Antibody Fv variants against the RecR Toprim domain

The target is the Toprim domain of recombination protein RecR from Anoxybacillus flavithermus: SIICVVQDPKDVIAMEKMKEYNGLYHVLHGAISPMEGIGPEDIKIAELLRRLQDETVQEVILATNPNIEGEATAMYISRLLKPTGVKITRIAHGLP

The starting Fv, with its heavy chain (HC) and light chain (LC) each numbered sequentially, is: VH: QVQLVQSGAEVKKPGASVKVSCKGSGYLFKLLFIHWVRQAPGQRLEWIGEIIILYDIIKYNQKFKGRVTLTVDISASTAYMELSSLRSEDTAVYYCAREDFLQPFIPGMIWGQGTLVTVSS VL: DVVMTQSPLSLPVTPGEPASISCRSSQSLVNFMGKNLLNWYLQKPGQSPQLLIYGASNRASGVPDRFSGSGSGTDFTLKISRVEAEDVGVYYCMQNLKLPYTFGQGTKVEIK

Predicted structure:
């Protein structure tokens, strides 16, 4: 299966309106933000890792926002997923 | 100031094990990625492995398969590298180095001072 | 494993002159976001390695602007615009795209 990782529930709605993706979602409920004191333990990254252990996931699409925090969050998750061998792709523009 | 302070030099015989410690500091220790790298005399740097402390994710260089173990004691802010079945070729300076979540794409921003491990019969 | 090849392996330089070090990887170092995961370190005599350049072209904090990195894909270059006496040591490139992470052979820069 394919999982699309987004920051907020509204991003799922935006992605669904485009009707170009018909897979599963994982909502982080935030992004890593040093300025706001939000670390990786404060968003649903651990839950994503557990989900990937229990499912046959072929691809993870990192669809966090196209800003400093969203890019940092995407790179952090990709670093965690490297040993799993899962295909990792990035939506470079985020959701409209 | 964040520093990485390693344990002192060790002299070992072939077949023995060595455990090198790498002490960090502060609240951010659990958010660090710790790399281990060695350098044999006159040779290039060689990556041994890493531990992503927050999630206990460990990656090893397959060259050391079965001989290296990376662990962490978060309450002591200390990472450990244990290398077993030592050979003379394992004589090297062993370094720990950090990468933190603020800049998770910059391996080896801060390095420990190195620990010389000498394996001789 | 990704093989990292540096040239030259020895680089005697005259202070005040430019220096250039090449690093070639056996495969592309571009990640899924289009970034080059190639880093440069300097190991001064008797010291631990220190980061100079990350992501092919970004200077680490505190690194003088006479150091610059360039390149993409498989071919990378570290340049020192005006070599100073404190720049002596061994320079290593390192890739962190694919496990195991690997280093070049090193380039020994010394004052002649």
């Amino acid at each position: 299966s394919i999982i699309c990782v987004v920051q907020d529930p509204k991003d799922v709605i935006a992605m669904e309106k485009m009707k170009e993706y018909n897979g599963l979602y994982h909502v982080l409920h935030g992004a890593i933000s040093p300025m706001e004191g939000i670390g990786p333990e404060d968003i649903k990254i651990a839950e994503l890792l557990r989900r990937l252990q229990d499912e046959t996931v072929q691809e993870v699409i990192l669809a966090t926002n196209p800003n400093i925090e969203g890019e940092a969050t995407a790179m952090y998750i990709s670093r965690l997923l490297k040993p799993t061998g899962v295909k990792i792709t990035r939506i470079a523009h985020g959701l409209p | 100031q964040v520093q990485l302070v390693q344990s002192g030099a060790e002299v070992k015989k072939p077949g023995a094990s060595v455990k090198v410690s790498c002490k960090g500091s502060g609240y951010l220790f659990k958010l660090l990625f710790i790399h281990w790298v060695r350098q044999a005399p006159g040779q290039r740097l060689e990556w041994i492995g890493e531990i992503i402390i927050l999630y206990d994710i460990i990656k090893y260089n397959q060259k050391f398969k079965g001989r290296v173990t990376l662990t962490v004691d978060i309450s002591a802010s200390t990472a450990y590298m244990e290398l077993s079945s030592l050979r003379s070729e394992d004589t090297a300076v062993y370094y720990c180095a950090r990468e933190d979540f603020l800049q998770p794409f910059i391996p080896g921003m801060i390095w420990g001072q190195g620990t010389l491990v000498t394996v001789s019969s | 494993d990704v093989v990292m090849t540096q040239s030259p392996l020895s680089l005697p330089v005259t202070p005040g002159e430019p220096a250039s070090i090449s690093c070639r990887s056996s495969q592309s170092l571009v990640n899924f976001m289009g970034k080059n995961l190639l880093n440069w370190y300097l190991q001064k005599p008797g010291q631990s390695p220190q980061l100079l350049i990350y992501g092919a072209s970004n200077r680490a904090s505190g690194v003088p602007d006479r150091f610059s990195g360039s390149g993409s894909g498989t071919d990378f270059t570290l340049k020192i615009s005006r070599v100073e006496a404190e720049d002596v040591g061994v320079y290593y490139c390192m890739q962190n795209l694919k496990l195991p992470y690997t280093f070049g052979q090193g380039t020994k820069v010394e004052i002649k």

All structures and outcomes here are computed rather than measured, so real binding may differ.

The first design makes HC Y55->M in CDR-H2, where the tyrosine lies against target I45, A46, L49, Y76 and L80. Computed binding goes down sharply, and no reliable pose emerges. A slender methionine probably cannot cover this broad hydrophobic patch as the ring does. The starting Fv remains the working design.

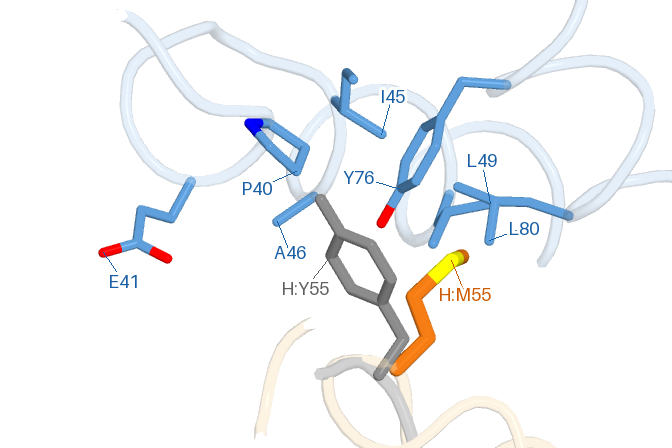
HC Y55->M overlaid on the earlier pose near target I45, L49, Y76 and L80, with the old side chain gray, the new one orange and target residues blue. In every panel, a dashed line is a polar contact in that particular model; the text follows the consensus of the predictions, so the two can differ.

HC F101->L changes a CDR-H3 ring that touches target I32, P40 and Y76. This is predicted to be very harmful, leaving the Fv's placement uncertain. Leucine is still hydrophobic, so the site seems to need the reach or flat face of phenylalanine as well.

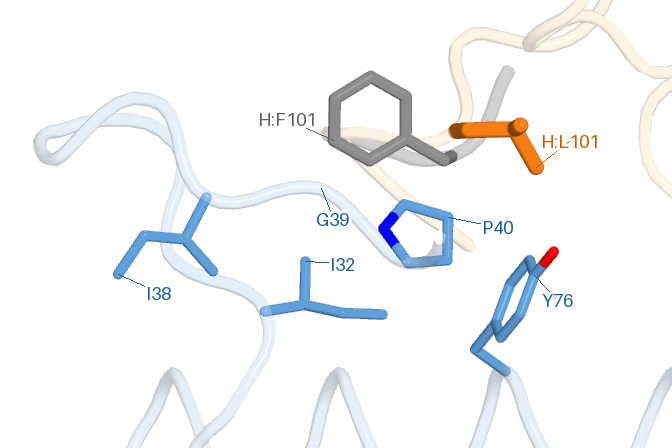
HC F101->L beside target I32, P40 and Y76.

In CDR-H2, HC L54->F replaces a leucine resting on target P40 and E41. The design is expected to be a much weaker binder. There is no dependable complex to inspect, but the larger, stiffer ring may not fit against this stretch of helix.

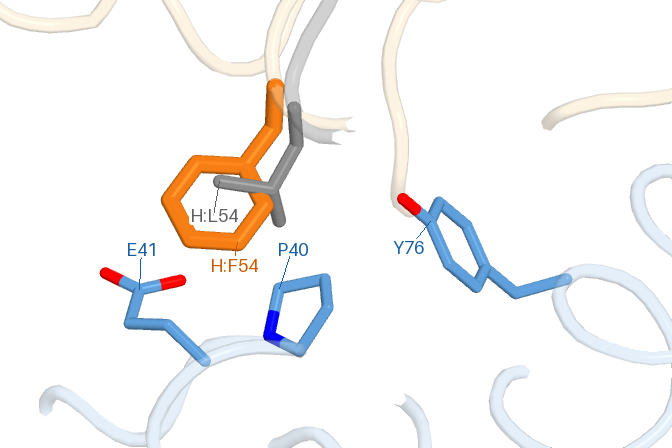
HC L54->F with target P40, E41 and Y76.

HC E99->W swaps out a CDR-H3 glutamate that forms a salt bridge with target R79. The mutation is predicted to destabilize the complex severely, and the pose becomes unreliable. Both the lost charge and the bulk of the indole could contribute.

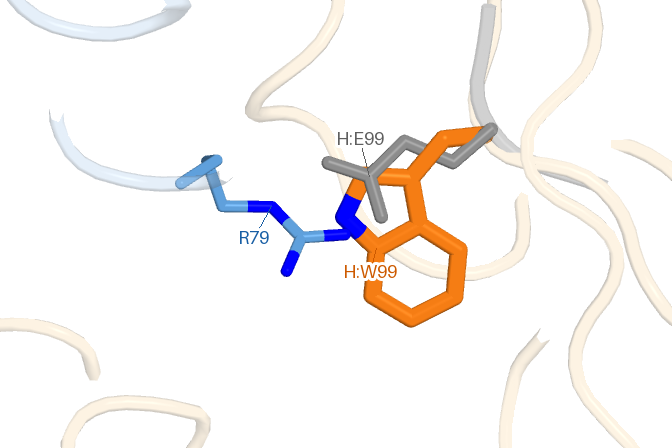
HC E99->W superimposed on the earlier pose at target R79.

HC F33->Y adds a hydroxyl to a CDR-H1 ring lying against target Y76 and R79. Computed binding drops steeply, with no convincing docked arrangement. The tip of the ring may have neither room nor a hydrogen-bond partner for a polar group.

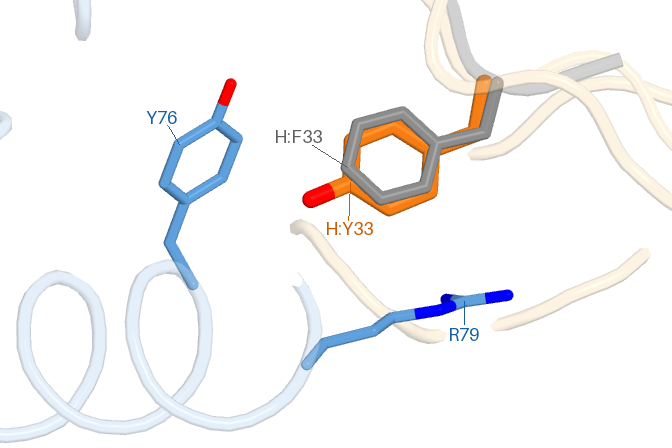
HC F33->Y next to target Y76 and R79.

In CDR-L1, LC M33->K alters a methionine that contacts target E71, M75 and R90. It is predicted to be highly damaging, and the lysine cannot be placed with confidence. Although target E71 offers an opposite charge, a cation probably sits poorly between the nonpolar M75 and the positive R90.

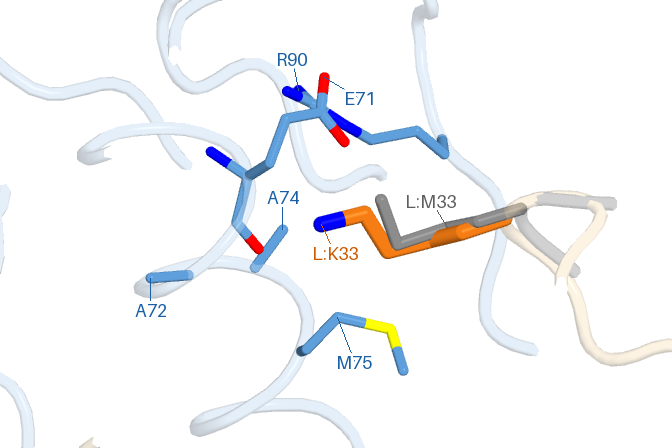
LC M33->K overlaid on the earlier pose near target E71, M75 and R90.

HC I57->W enlarges a CDR-H2 residue that only grazes target L49, L80 and P83. The mutation is predicted to be tolerated, with essentially no change in binding. Tryptophan settles against target L49, L80 and T84, while HC E99, HC F105 and LC L99 gain packing with target R79, K82 and P83, respectively. The contacts do not explain why this brings no gain, and the working design keeps isoleucine.

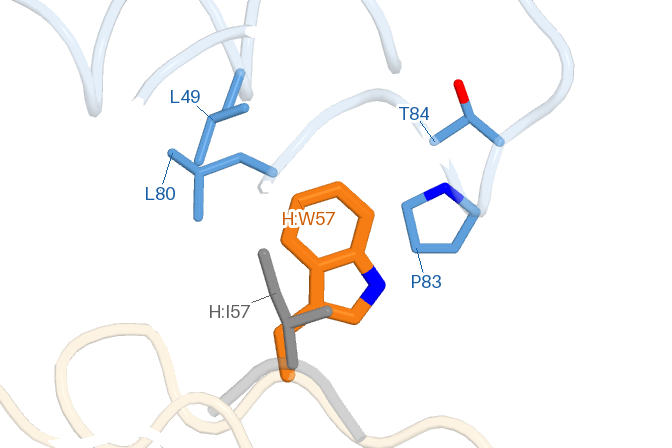
HC I57->W among target L49, L80, P83 and T84.

LC M33->Y puts an aromatic in place of the methionine touching target E71, M75 and R90. This design is expected to bind far more weakly and has no trustworthy pose. Taken with the lysine result, it suggests that the position needs a side chain both flexible and nonpolar.

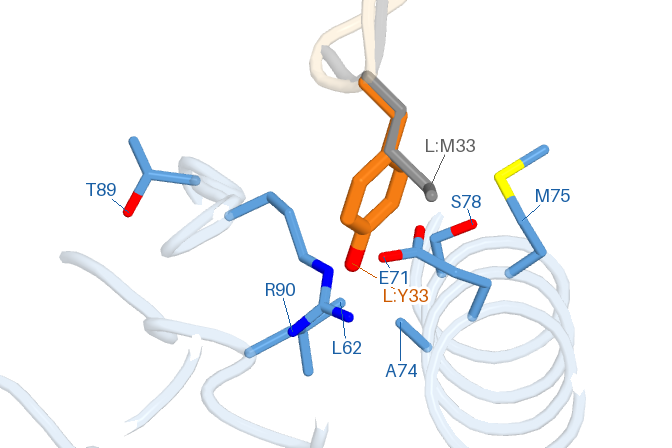
LC M33->Y superimposed on the earlier pose near target E71, M75, S78 and R90.

HC L31->Y changes a CDR-H1 leucine that makes only glancing contact with target P40 and E41. Computed binding goes up substantially. The tyrosine lies against both residues and hydrogen bonds to E41, so the gain plausibly comes from a longer side chain offering a ring to the proline and a donor to the glutamate. Elsewhere, HC E99 gains packing with target R79 and LC L99 with target P83. HC L54 loses contact with target E41, and LC Y101 trades its hydrogen bond to target K82 for packing. This becomes the working design.

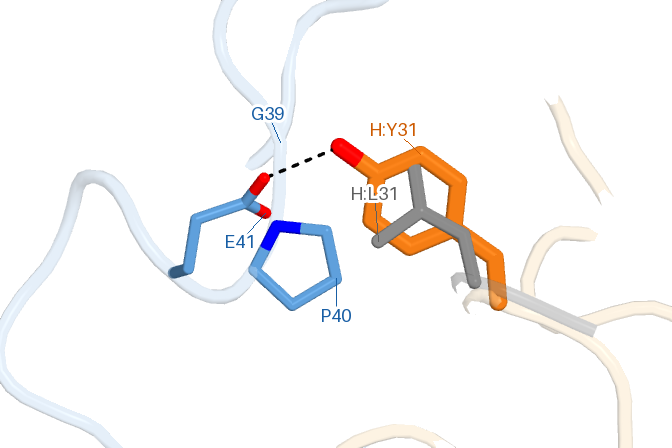
HC L31->Y beside target G39, P40 and E41.

On that background, HC F33->E puts an acid where the ring meets target Y76 and R79. The mutation is predicted to destabilize the complex greatly. The glutamate forms a salt bridge with target R79, but HC E50 loses its own bridge to that arginine, the ring's packing disappears, and nearby CDR-H3 contacts shift. Apparently one ion pair merely displaces another, at the cost of a useful nonpolar surface.

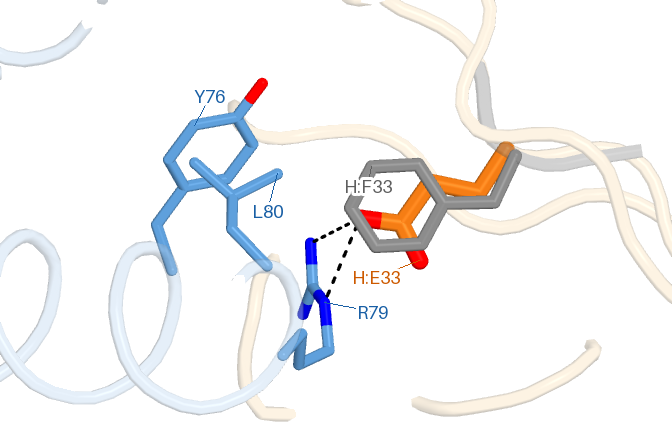
HC F33->E with target Y76, R79 and L80.

HC F101->E replaces the ring that, in the working design, rests on target P40 and Y76. Computed binding falls a long way. The glutamate finds no lasting partner, and packing is also lost between HC P104 and target R79 and between LC Y101 and target K82. A carboxylate likely prefers water to this largely nonpolar surface.

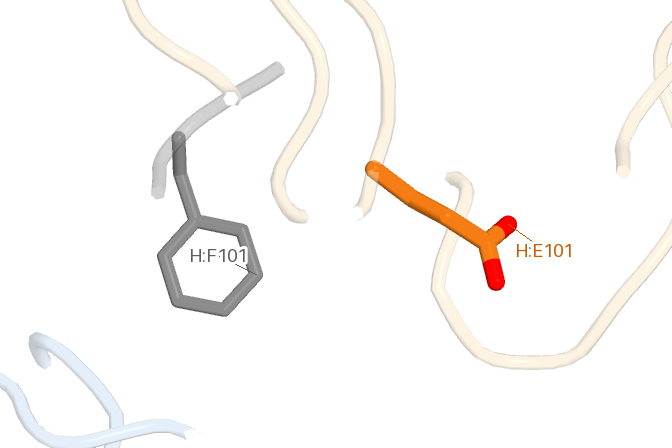
HC F101->E with the old binder overlaid on the new pose and no target residue near enough to draw.

HC F33->Q tries a neutral amide in place of the ring against target Y76 and R79. It is predicted to be very damaging, and the binding mode is left unresolved. Tyrosine, glutamate and glutamine all bring polarity here, which points to a preference for a plain hydrophobic ring.

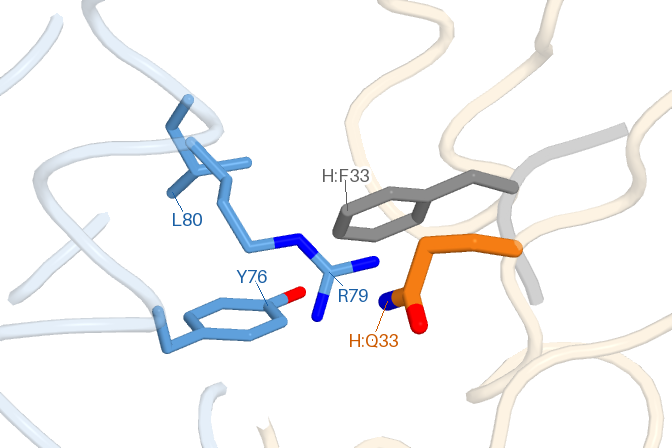
HC F33->Q near target Y76, R79 and L80.

HC Y31->E exchanges the tyrosine that covers target P40 and hydrogen bonds to target E41. The result is expected to be a far weaker binder, with no well-defined pose. Presumably the ring's contacts are missed, and the new acid may also repel target E41.

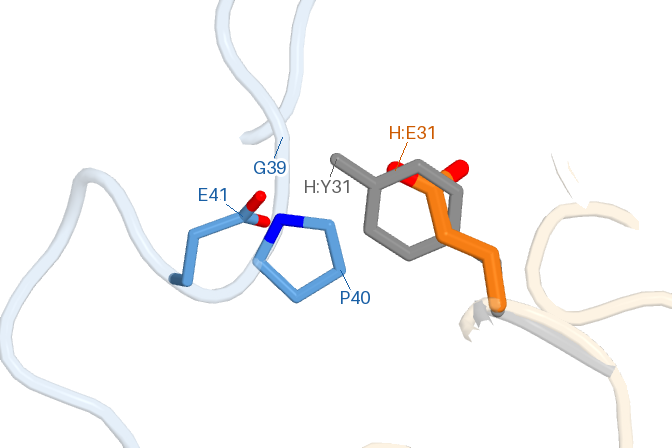
HC Y31->E overlaid on the earlier pose at target G39, P40 and E41.

HC E99->Q neutralizes the glutamate that both packs against and pairs with target R79. Computed binding goes down markedly. Glutamine still hydrogen bonds to the arginine, but HC F105 loses its packing there, and new contacts from LC L99 and LC Y101 to target K82 do not compensate. Since glutamine nearly preserves the shape, the negative charge is probably what matters, which also fits the tryptophan result.

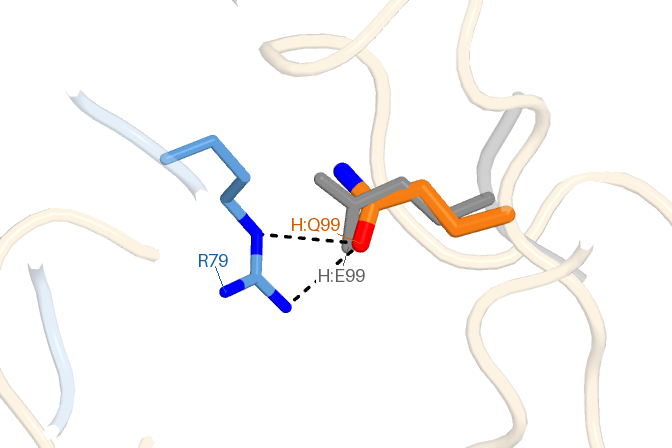
HC E99->Q facing target R79.

HC I52->F changes a CDR-H2 isoleucine in contact with target L80. This is predicted to be strongly harmful and yields no credible pose. As at HC L54, the space may suit a compact aliphatic side chain and be too tight for a ring.

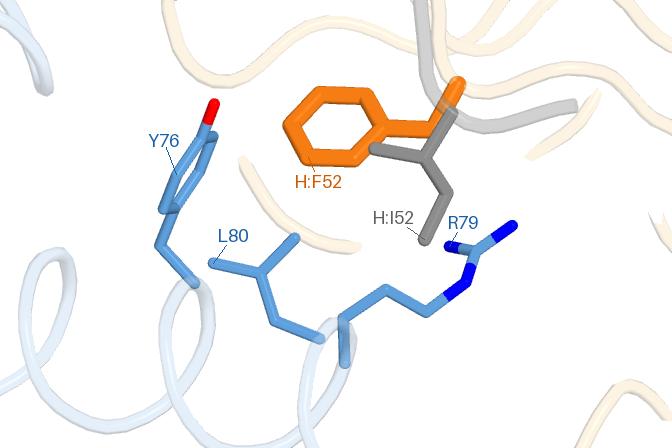
HC I52->F beside target Y76, R79 and L80.

LC N31->Y replaces a CDR-L1 asparagine that has no consistent contact with the target. The mutation is predicted to stabilize the complex considerably. Tyrosine hydrogen bonds to the backbone of target S78 and lies along target K82, apparently spanning a gap that asparagine cannot. LC F32, LC L37 and HC L54 gain packing with target M75, K82 and E41, respectively, while target K82 loses its backbone hydrogen bond with LC L97 and its packing with LC Y101. The mutation joins HC Y31 in the working design.

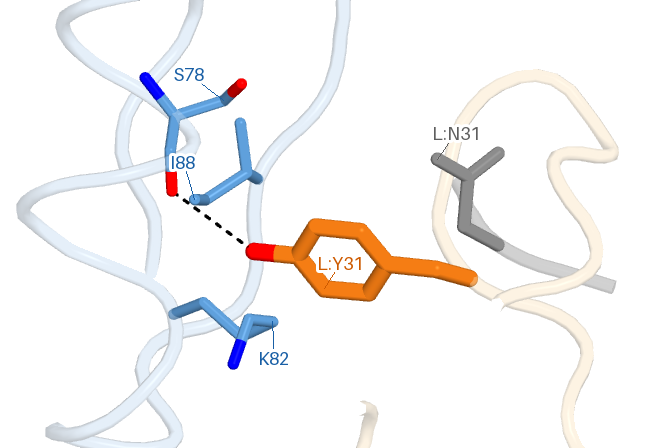
LC N31->Y with target S78, K82 and I88.

In CDR-L3, LC L97->W enlarges a leucine that now just brushes target K82. It is predicted to be harmless, leaving binding about level. The tryptophan makes a backbone hydrogen bond with target K82, but LC Y31 loses its bond to target S78. The two changes may cancel, and the mutation is not carried forward.

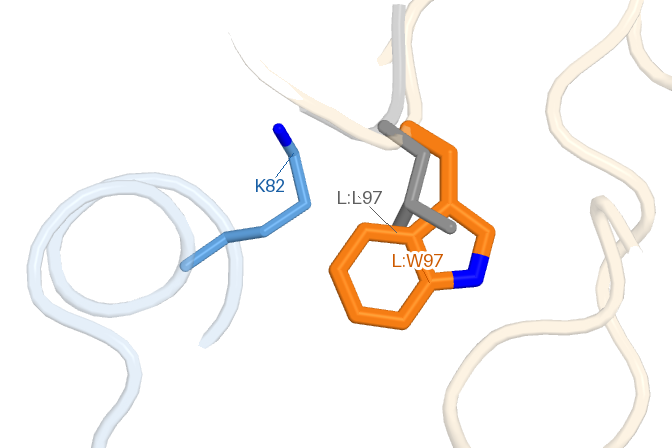
LC L97->W next to target K82.

The best design overall carries HC L31->Y and LC N31->Y and is expected to be a much stronger binder than the starting Fv, with a confidently modelled interface. Its sequence is: VH: QVQLVQSGAEVKKPGASVKVSCKGSGYLFKYLFIHWVRQAPGQRLEWIGEIIILYDIIKYNQKFKGRVTLTVDISASTAYMELSSLRSEDTAVYYCAREDFLQPFIPGMIWGQGTLVTVSS VL: DVVMTQSPLSLPVTPGEPASISCRSSQSLVYFMGKNLLNWYLQKPGQSPQLLIYGASNRASGVPDRFSGSGSGTDFTLKISRVEAEDVGVYYCMQNLKLPYTFGQGTKVEIK

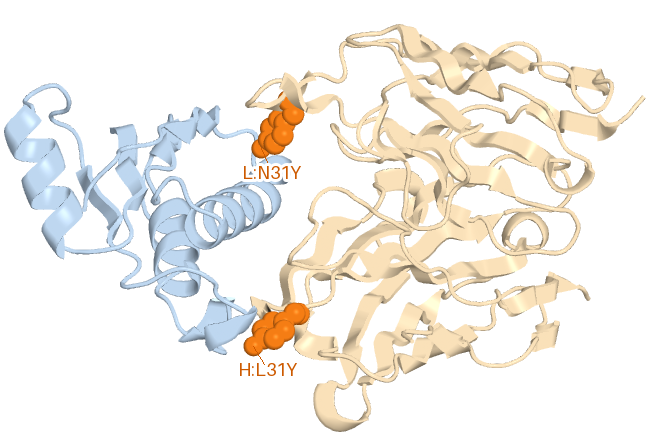
The whole final complex, with the target pale blue, the binder pale orange and the side chains from HC L31->Y and LC N31->Y as orange spheres.

The predictions favor a binder that meets target R79 with both charge and nonpolar surface: acids at HC E50 and HC E99, and an unmodified phenyl ring at HC F33. They favor aromatics at HC Y55 and HC F101 for the hydrophobic surface around target P40, L49, Y76 and L80, aliphatic side chains at HC I52 and HC L54, and a flexible, nonpolar LC M33 against target M75 and R90, alongside the ring of LC F32. Tyrosine is preferred at position 31 of both chains, where it adds packing and a hydrogen bond, at target P40 and E41 for HC and at target S78 and K82 for LC.

The predictions argue against neutralizing HC E99, shrinking the contacting rings or making them more polar, and putting aromatics at HC 52, HC 54 or LC 33, or lysine at LC 33. Loosely engaged positions offer the room for improvement, but bulk alone is not enough: tryptophan at HC 57 or LC 97 adds contacts without a computed gain.